# Substitutions in a nanobody designed against a Devosia carrier domain

The starting design was a 126-residue nanobody (VHH) that sat with all three binding loops against a carrier domain-containing protein from an unclassified Devosia. All structures and binding outcomes described here were computed, not measured. Residues are numbered sequentially along each chain, without an antibody numbering scheme.

Target sequence: MTEAEARRLIVEALHQTARSFNNPVVSARLQAPDGDLELGELELDSLDLVEWSVEIEKRSGAALDTADLAAATRLSDVVKTVMAKAG

Starting nanobody: QVQLQESGGGLVAAGGSLRLSCAASGNPIWKYVLGWYRQAPGKERELVASIRPRSRTDYADSVKGRFTISRDNAKNTVYLAMASLKPEDTAVYYCAAKSIFDNPDGALEESDVDYWGQGTQVTVSS

Backbone model:
């Protein structure tokens, strides 16, 4: 899969975690097709992270777990991990 | 793995204020539930304050309205602003962290703490 396709699936998965992103900077970066951000800006808790990893695997087929998210710092790190695992 | 280093402790008169800092290195603080514990001589260590994602905070009843926990992700630092200090607040204050990836989010329980700072002494004179 392409970088753009992987990013789209990851952001779609993020929106499925019952999180509302009311921060306009975060919203704008997520909407931009090549936007990036530090994952700390998402303010995800442990349940959000589990849900996000499950939704990413569902959409991409990549076996991503919370340990993979723990290793990431930026959204682009998650994109690279999904691309590597999905083939 | 994160290393925690406290600073800002000292001697202060009753009614005074201090601000403790906990500088983190090795990992970003957003990956943790962070808090402050304190231990007075002869007493068990107790949770003073904790901060979770979305800036959700918890405080011990004894410090509510006087202490404020906050964080600055850009500086990778957690703070404890202490006002209206009392002699009873005299203790060693410890920065504490629990990974948000290993356990469900909840109150920062002492048994769940993965990382401790070395502590900073706060002494409040009467």

In the nanobody's CDR1, Trp30 rested on target Leu39 and Gly40, and Lys31 hydrogen-bonded to the backbone of target Ala70 and Ala72. In CDR2, Pro53 lay against target Leu44 and Asp45, Arg54 formed salt bridges with target Asp45 and Asp48, and Arg56 also paired with Asp45. In CDR3, Ile100 touched target Leu49, while Phe101 covered a largely nonpolar helical patch made of target Leu49, Thr66, Leu69 and Ala70.

## Round 1

Trp30 to Tyr, together with Phe101 to Leu, was predicted to weaken binding greatly. The variant could not be placed reliably on the target, and the starting design was kept. Both substitutions shrank aromatic side chains, plausibly reducing coverage of target Leu39 and the patch around Leu49.

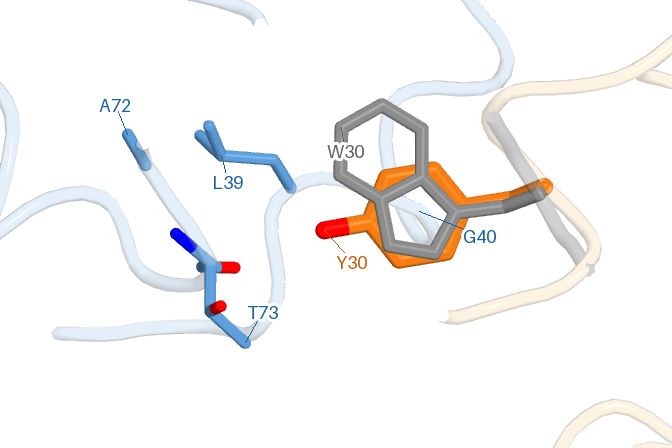
Trp30 to Tyr, overlaid on the earlier pose, with the old side chain in gray, the new one in orange and target Leu39, Gly40, Ala72 and Thr73 in blue. Here and below, any dashes link polar atoms that lie close in one sampled model; the text goes by what most predictions agree on, which may be fewer bonds.

## Round 2

With Arg54 to Lys and Pro104 to Leu, the nanobody was more likely to bind, by the model, and this became the working design. Lys54 kept the salt bridges to target Asp45 and Asp48 without the arginine's close approach to the positively charged target Arg19. Leu104 reached target Val50, whereas proline had only grazed target Ser46. Nanobody Ile100 also gained a backbone hydrogen bond to Ser46, although Arg56 lost its salt bridge. Less repulsion, added nonpolar contact or both may have helped.

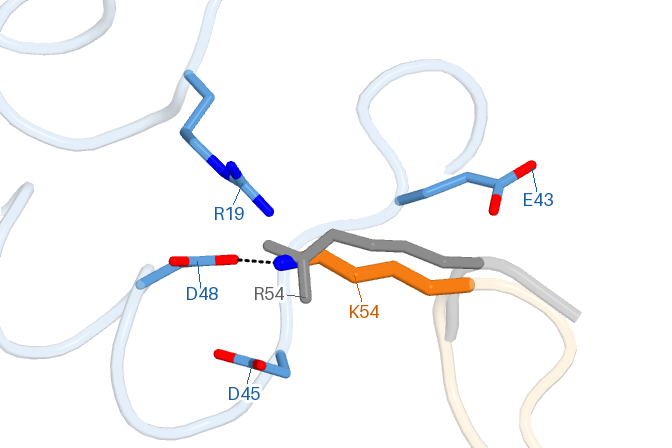
Arg54 to Lys beside target Arg19, Glu43, Asp45 and Asp48.

## Round 3

Combining Ser55 to Asp with Phe101 to Leu made binding far less likely in the model. No dependable pose emerged, and both were discarded. Ser55 had brushed target Glu43, so aspartate may have been repelled there, while leucine removed the ring that had covered target Leu49, Leu69 and Ala70.

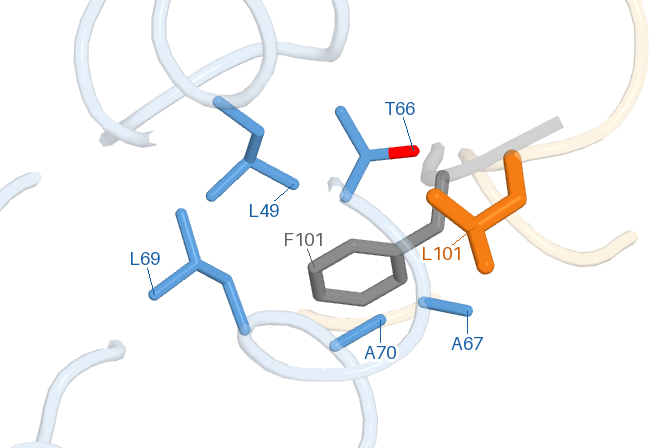
Phe101 to Leu near target Leu49, Thr66, Leu69 and Ala70.

## Round 4

Lys54 to Glu and Phe101 to Gln sharply weakened predicted binding and were not retained. The variant's placement was uncertain, but the former contacts suggested two problems: a negative charge replaced the partner of target Asp45 and Asp48, and a polar amide replaced the ring on the nonpolar patch.

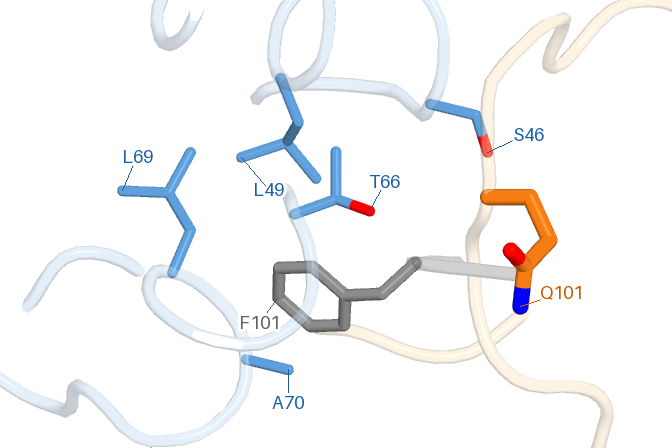
Phe101 to Gln, overlaid on the earlier pose, with target Leu49, Thr66, Leu69 and Ala70.

## Round 5

Asp102 to Glu left predicted binding about the same, and the working design kept aspartate. Neither residue made a lasting contact with the target, so lengthening the side chain while keeping its charge probably changed little at the interface.

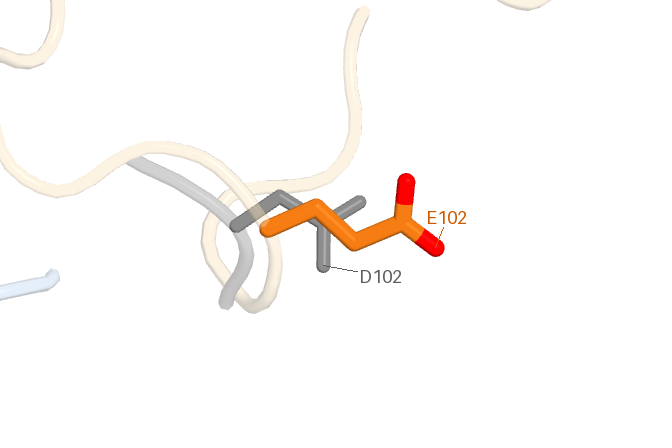
Asp102 to Glu, with no target residue close enough to be drawn.

## Round 6

A variant carrying Lys54 to Met and Phe101 to Ile was much less likely to bind, by the model. It had no well-defined pose and was set aside. Methionine has roughly lysine's shape but no charge with which to pair with target Asp45 and Asp48. The branched isoleucine was probably also a poor substitute for a flat ring against target Leu49, Leu69 and Ala70.

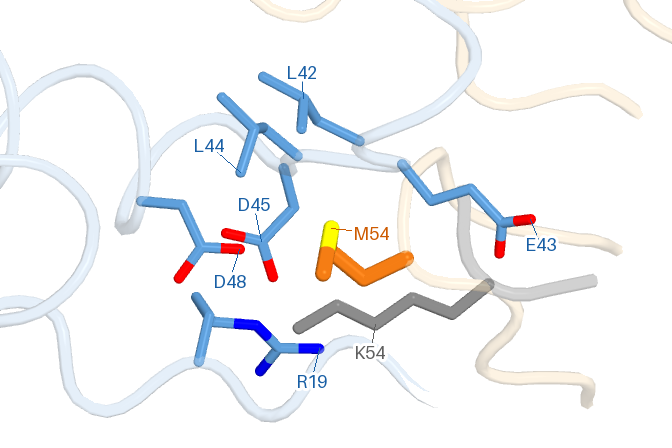
Lys54 to Met near target Arg19, Glu43, Asp45 and Asp48.

## Round 7

Phe101 to His was predicted to weaken binding, so phenylalanine stayed. Histidine lay against target Thr66, Ala67 and Ala70 but no longer touched Leu49 or Leu69, and nanobody Ile100 lost its hydrogen bond to target Ser46. New CDR1 contacts with target Glu38, Ala71 and Thr73 did not compensate. The smaller, more polar ring appeared ill suited to the target's leucines.

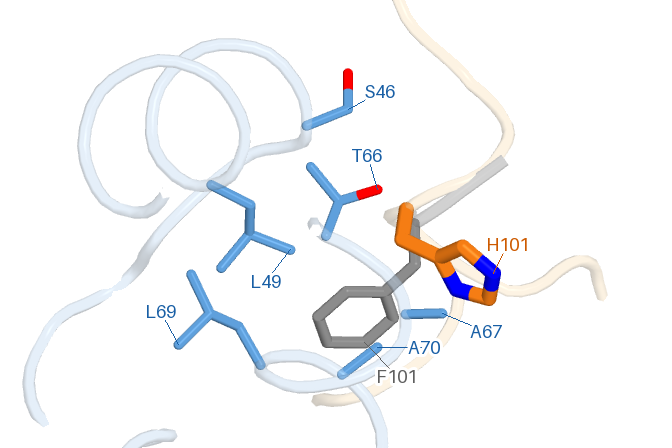
Phe101 to His among target Leu49, Thr66, Ala67, Leu69 and Ala70.

## Round 8

Trp30 to Tyr with Leu104 to Tyr lowered the modelled likelihood of binding, and neither was carried forward. Tyr30 stayed on target Leu39 and Gly40 and added a hydrogen bond to the backbone of Thr73. Tyr104 exchanged contact with target Val50 for a backbone hydrogen bond to Ser46, and nanobody Arg56 regained its salt bridge. These polar gains may have been outweighed by losing the broad indole ring or the Val50 contact.

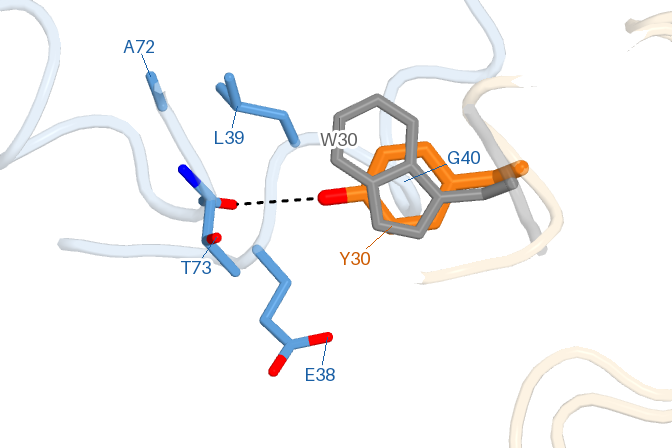
Trp30 to Tyr beside target Glu38, Leu39, Gly40 and Thr73.

## Round 9

After Trp30 to Phe and Ile100 to Leu, predicted binding was weaker, and the working design stood. Phe30 touched target Glu38 and Thr73 as well as Leu39 and Gly40, and nanobody Arg56 again paired with target Asp45. Leu100 kept the backbone hydrogen bond to target Ser46 but lost contact with Leu49. Side-chain branching may therefore have mattered at position 100, although the smaller ring at position 30 could also have contributed.

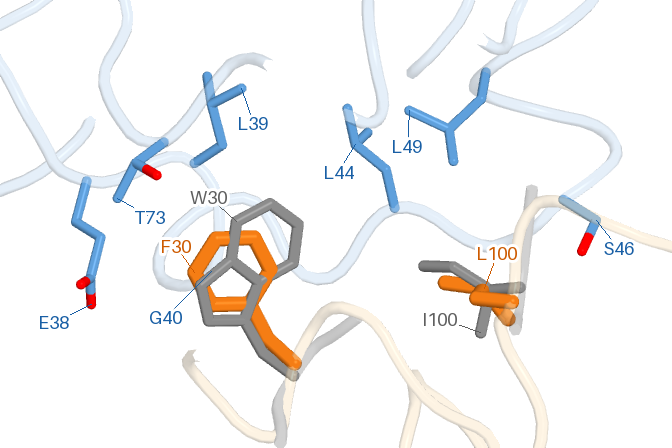
Trp30 to Phe and Ile100 to Leu with target Glu38, Leu39, Gly40, Ser46, Leu49 and Thr73.

## Round 10

Phe101 to Leu and Asn103 to Asp were predicted to weaken binding substantially and were dropped. Leu101 reached only target Ala70, giving up Leu49, Leu69 and the backbone hydrogen bond to Thr66. Asp103 preserved the asparagine's backbone hydrogen bond to target Ser46, but nanobody Ile100 lost its own, while Arg56 recovered its salt bridge. Poor coverage of the nonpolar patch seemed the likelier cause, though the added charge was not tested separately.

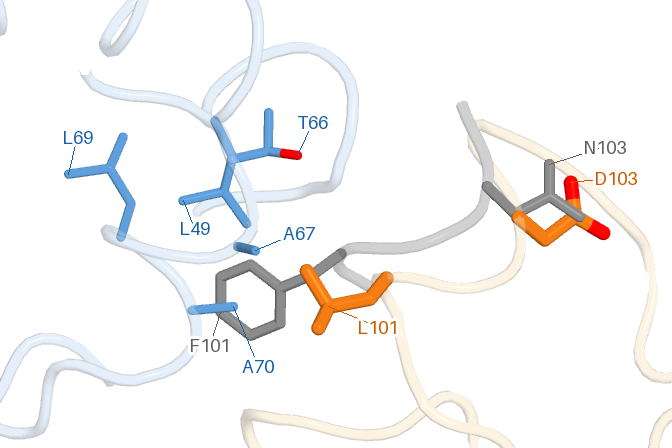
Phe101 to Leu and Asn103 to Asp with target Leu49, Thr66, Leu69 and Ala70.

## Round 11

Phe101 to Trp made the nanobody less likely to bind, by the model, and was not adopted. Tryptophan still covered target Leu49, Leu69 and Ala70, and nanobody Trp30 gained contact with target Thr73. The backbone hydrogen bond to target Thr66 disappeared, but the contacts offered no firm explanation. The larger ring may simply have fitted less well.

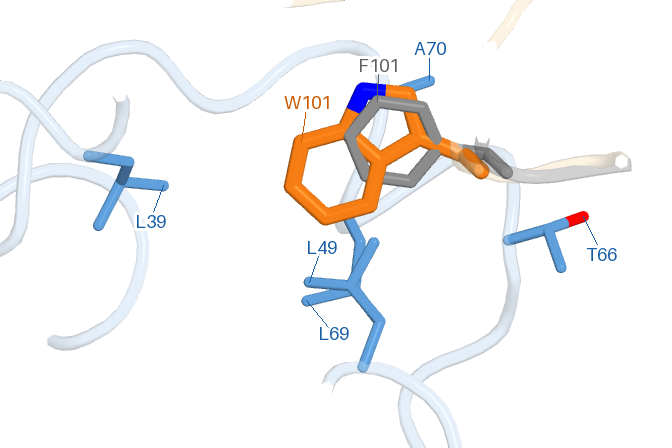
Phe101 to Trp near target Leu39, Leu49, Thr66, Leu69 and Ala70.

## Round 12

Pairing Trp30 to Phe with Leu104 to Pro greatly weakened predicted binding, leaving no reliable pose, and the pair was rejected. It reduced the ring on target Leu39 and Gly40 and removed the leucine that touched target Val50. Each new residue had allowed a defined pose in an earlier design, so the severity may have depended on the combination.

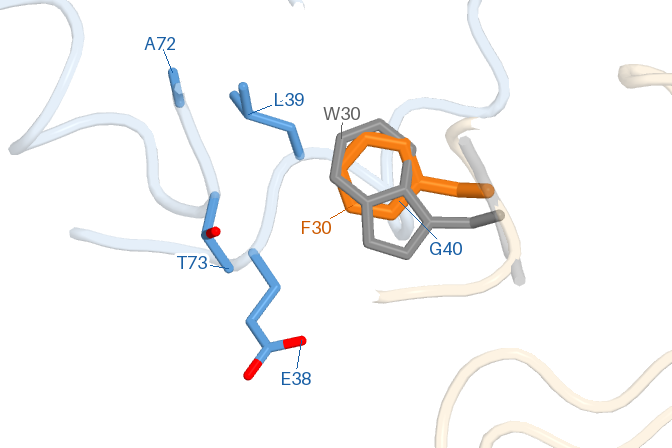
Trp30 to Phe near target Glu38, Leu39, Gly40 and Thr73.

## Round 13

With Lys31 to Leu and Leu104 to Trp, binding was far less likely in the model, and the working design was unchanged. The complex could not be modelled with confidence. Leucine's side chain could not replace the lysine's hydrogen bonds to the backbone of target Ala70 and Ala72, and tryptophan may have been too bulky near target Val50.

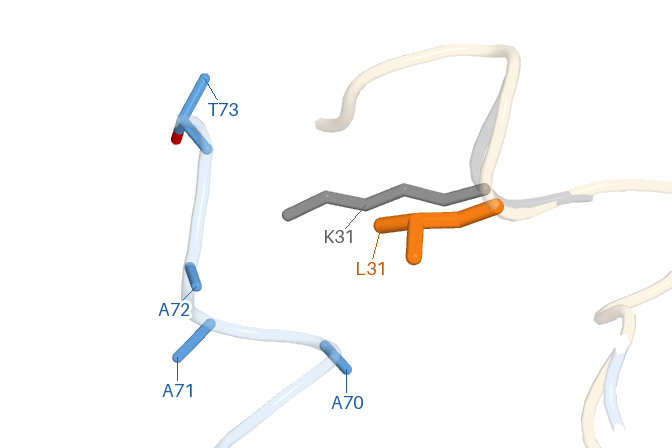
Lys31 to Leu beside target Ala70, Ala71, Ala72 and Thr73.

## Round 14

Phe101 to Tyr was predicted to strengthen binding and entered the working design. Tyrosine kept a six-membered ring on target Leu49, Leu69 and Ala70, while nanobody Trp30 extended its contacts to target Glu38 and Thr73. The backbone hydrogen bond to target Thr66 was lost, as with tryptophan, suggesting that it was dispensable. No partner appeared for the new hydroxyl, so the gain may have reflected a subtle change in seating.

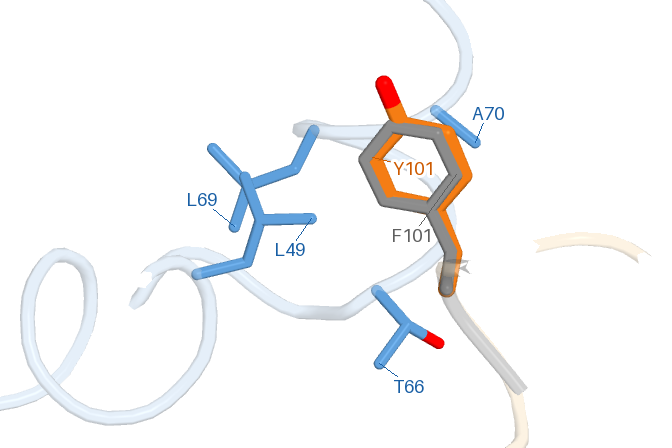
Phe101 to Tyr with target Leu49, Thr66, Leu69 and Ala70.

## Round 15

Leu104 to Ile with Gly106 to Glu made binding more likely, by the model, and both were carried forward. Leu104 by then rested on target Ser46, and isoleucine did likewise. Gly106 had made no persistent contact, whereas glutamate lay against target Ser46 and hydrogen-bonded to its side chain and backbone. These bonds plausibly outweighed repulsion from nearby target Asp45, although the two substitutions were not separated.

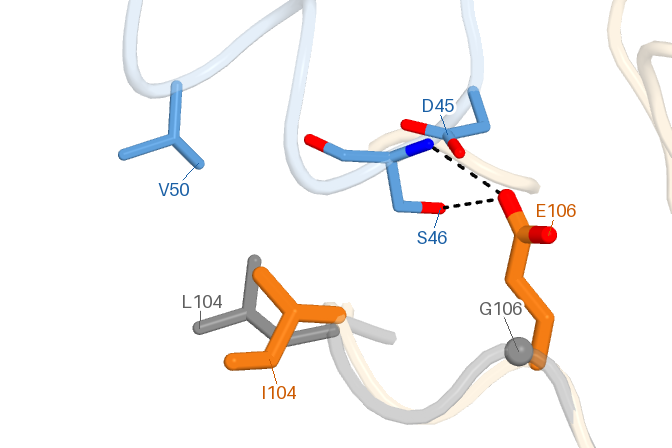
Leu104 to Ile and Gly106 to Glu beside target Asp45, Ser46 and Val50.

## Round 16

Ile100 to Thr severely weakened predicted binding and left the pose unresolved, so isoleucine was retained. Ile100 had touched target Leu49 and made a backbone hydrogen bond to Ser46. Threonine is similarly branched but smaller and polar, which suggested that this position needed nonpolar bulk as well as shape.

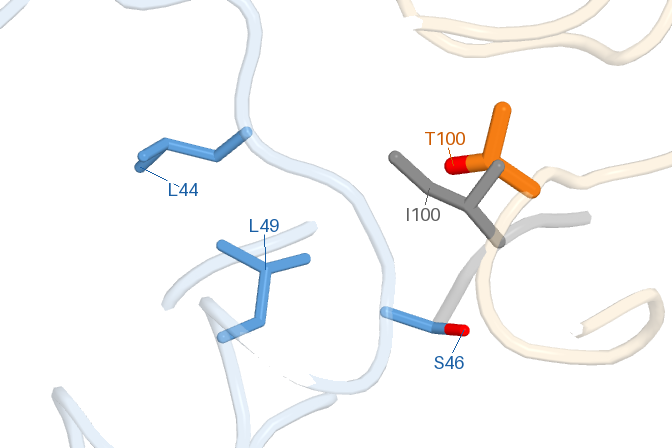
Ile100 to Thr near target Leu44, Ser46 and Leu49.

## Round 17

Asp112 to Ser left the nanobody about as likely to bind, by the model, and was not kept. Neither side chain engaged the target consistently. Nanobody Lys54, which lay near target Arg19 in the working design, no longer did so, with no evident benefit.

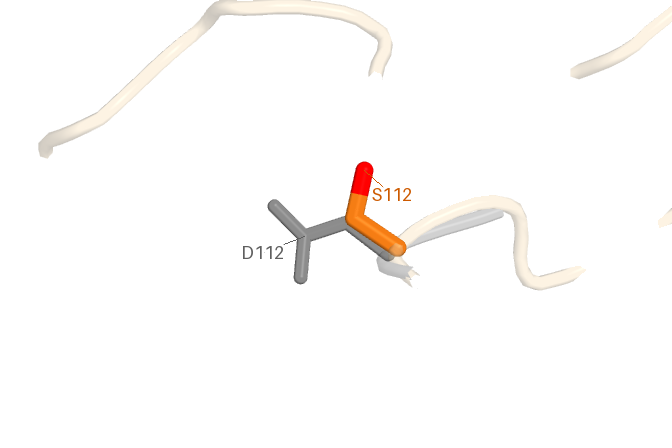
Asp112 to Ser, with no target residue near enough to be shown.

## Round 18

Arg56 to Lys and Tyr101 to Phe together were predicted to weaken binding, and neither was adopted. The shorter Lys56 lost the salt bridge that arginine made to target Asp45 in the working design. Phe101 restored contact with target Thr66 and nanobody Lys54 settled against target Asp45, but Trp30 withdrew from target Glu38 and Thr73. The decline agreed with the earlier preference for Tyr101, leaving the cost of the lost salt bridge uncertain.

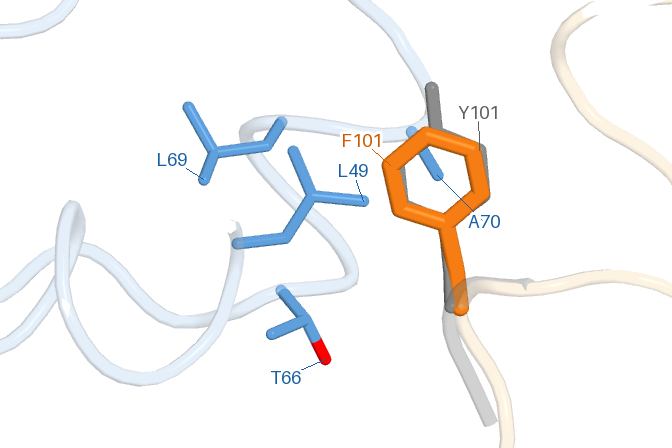
Tyr101 to Phe with target Leu49, Thr66, Leu69 and Ala70.

## The final design and what the predictions favored

The best design was the one reached in round 15, which was far more likely to bind than the starting nanobody, by the model. Its net substitutions were Arg54 to Lys, Phe101 to Tyr, Pro104 to Ile and Gly106 to Glu, and its interface was predicted with confidence.

Final nanobody: QVQLQESGGGLVAAGGSLRLSCAASGNPIWKYVLGWYRQAPGKERELVASIRPKSRTDYADSVKGRFTISRDNAKNTVYLAMASLKPEDTAVYYCAAKSIYDNIDEALEESDVDYWGQGTQVTVSS

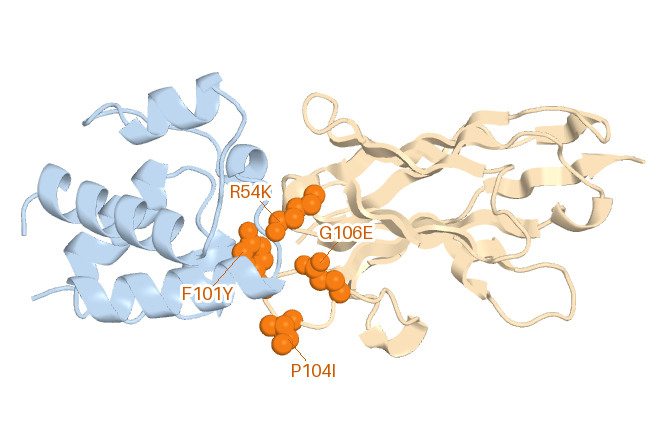
The final complex, with the target in pale blue, the nanobody in pale orange and side chains that differ from the start as orange spheres.

The predictions most clearly favored a six-membered aromatic ring at nanobody position 101, preferably tyrosine, over target Leu49, Leu69 and Ala70, with isoleucine beside it at position 100. Single substitutions argued against histidine or tryptophan at 101 and threonine at 100. Every variant with a nonaromatic residue at 101 fared far worse, although each carried a second change.

The remaining preferences rested on paired substitutions and were less certain. In CDR1, the predictions favored tryptophan at 30 against target Leu39 and Gly40, and lysine at 31 to donate hydrogen bonds to the target backbone. In CDR2, they favored positive charge facing target Asp45 and Asp48, supplied by Lys54 and Arg56 beside the untested Pro53. In CDR3, they favored a medium-sized aliphatic residue at 104 and a hydrogen-bonding glutamate at 106 around target Ser46. The changes to avoid, by the model, were smaller rings at 30, large aromatics at 104, loss of lysine at 31 and loss of positive charge at 54.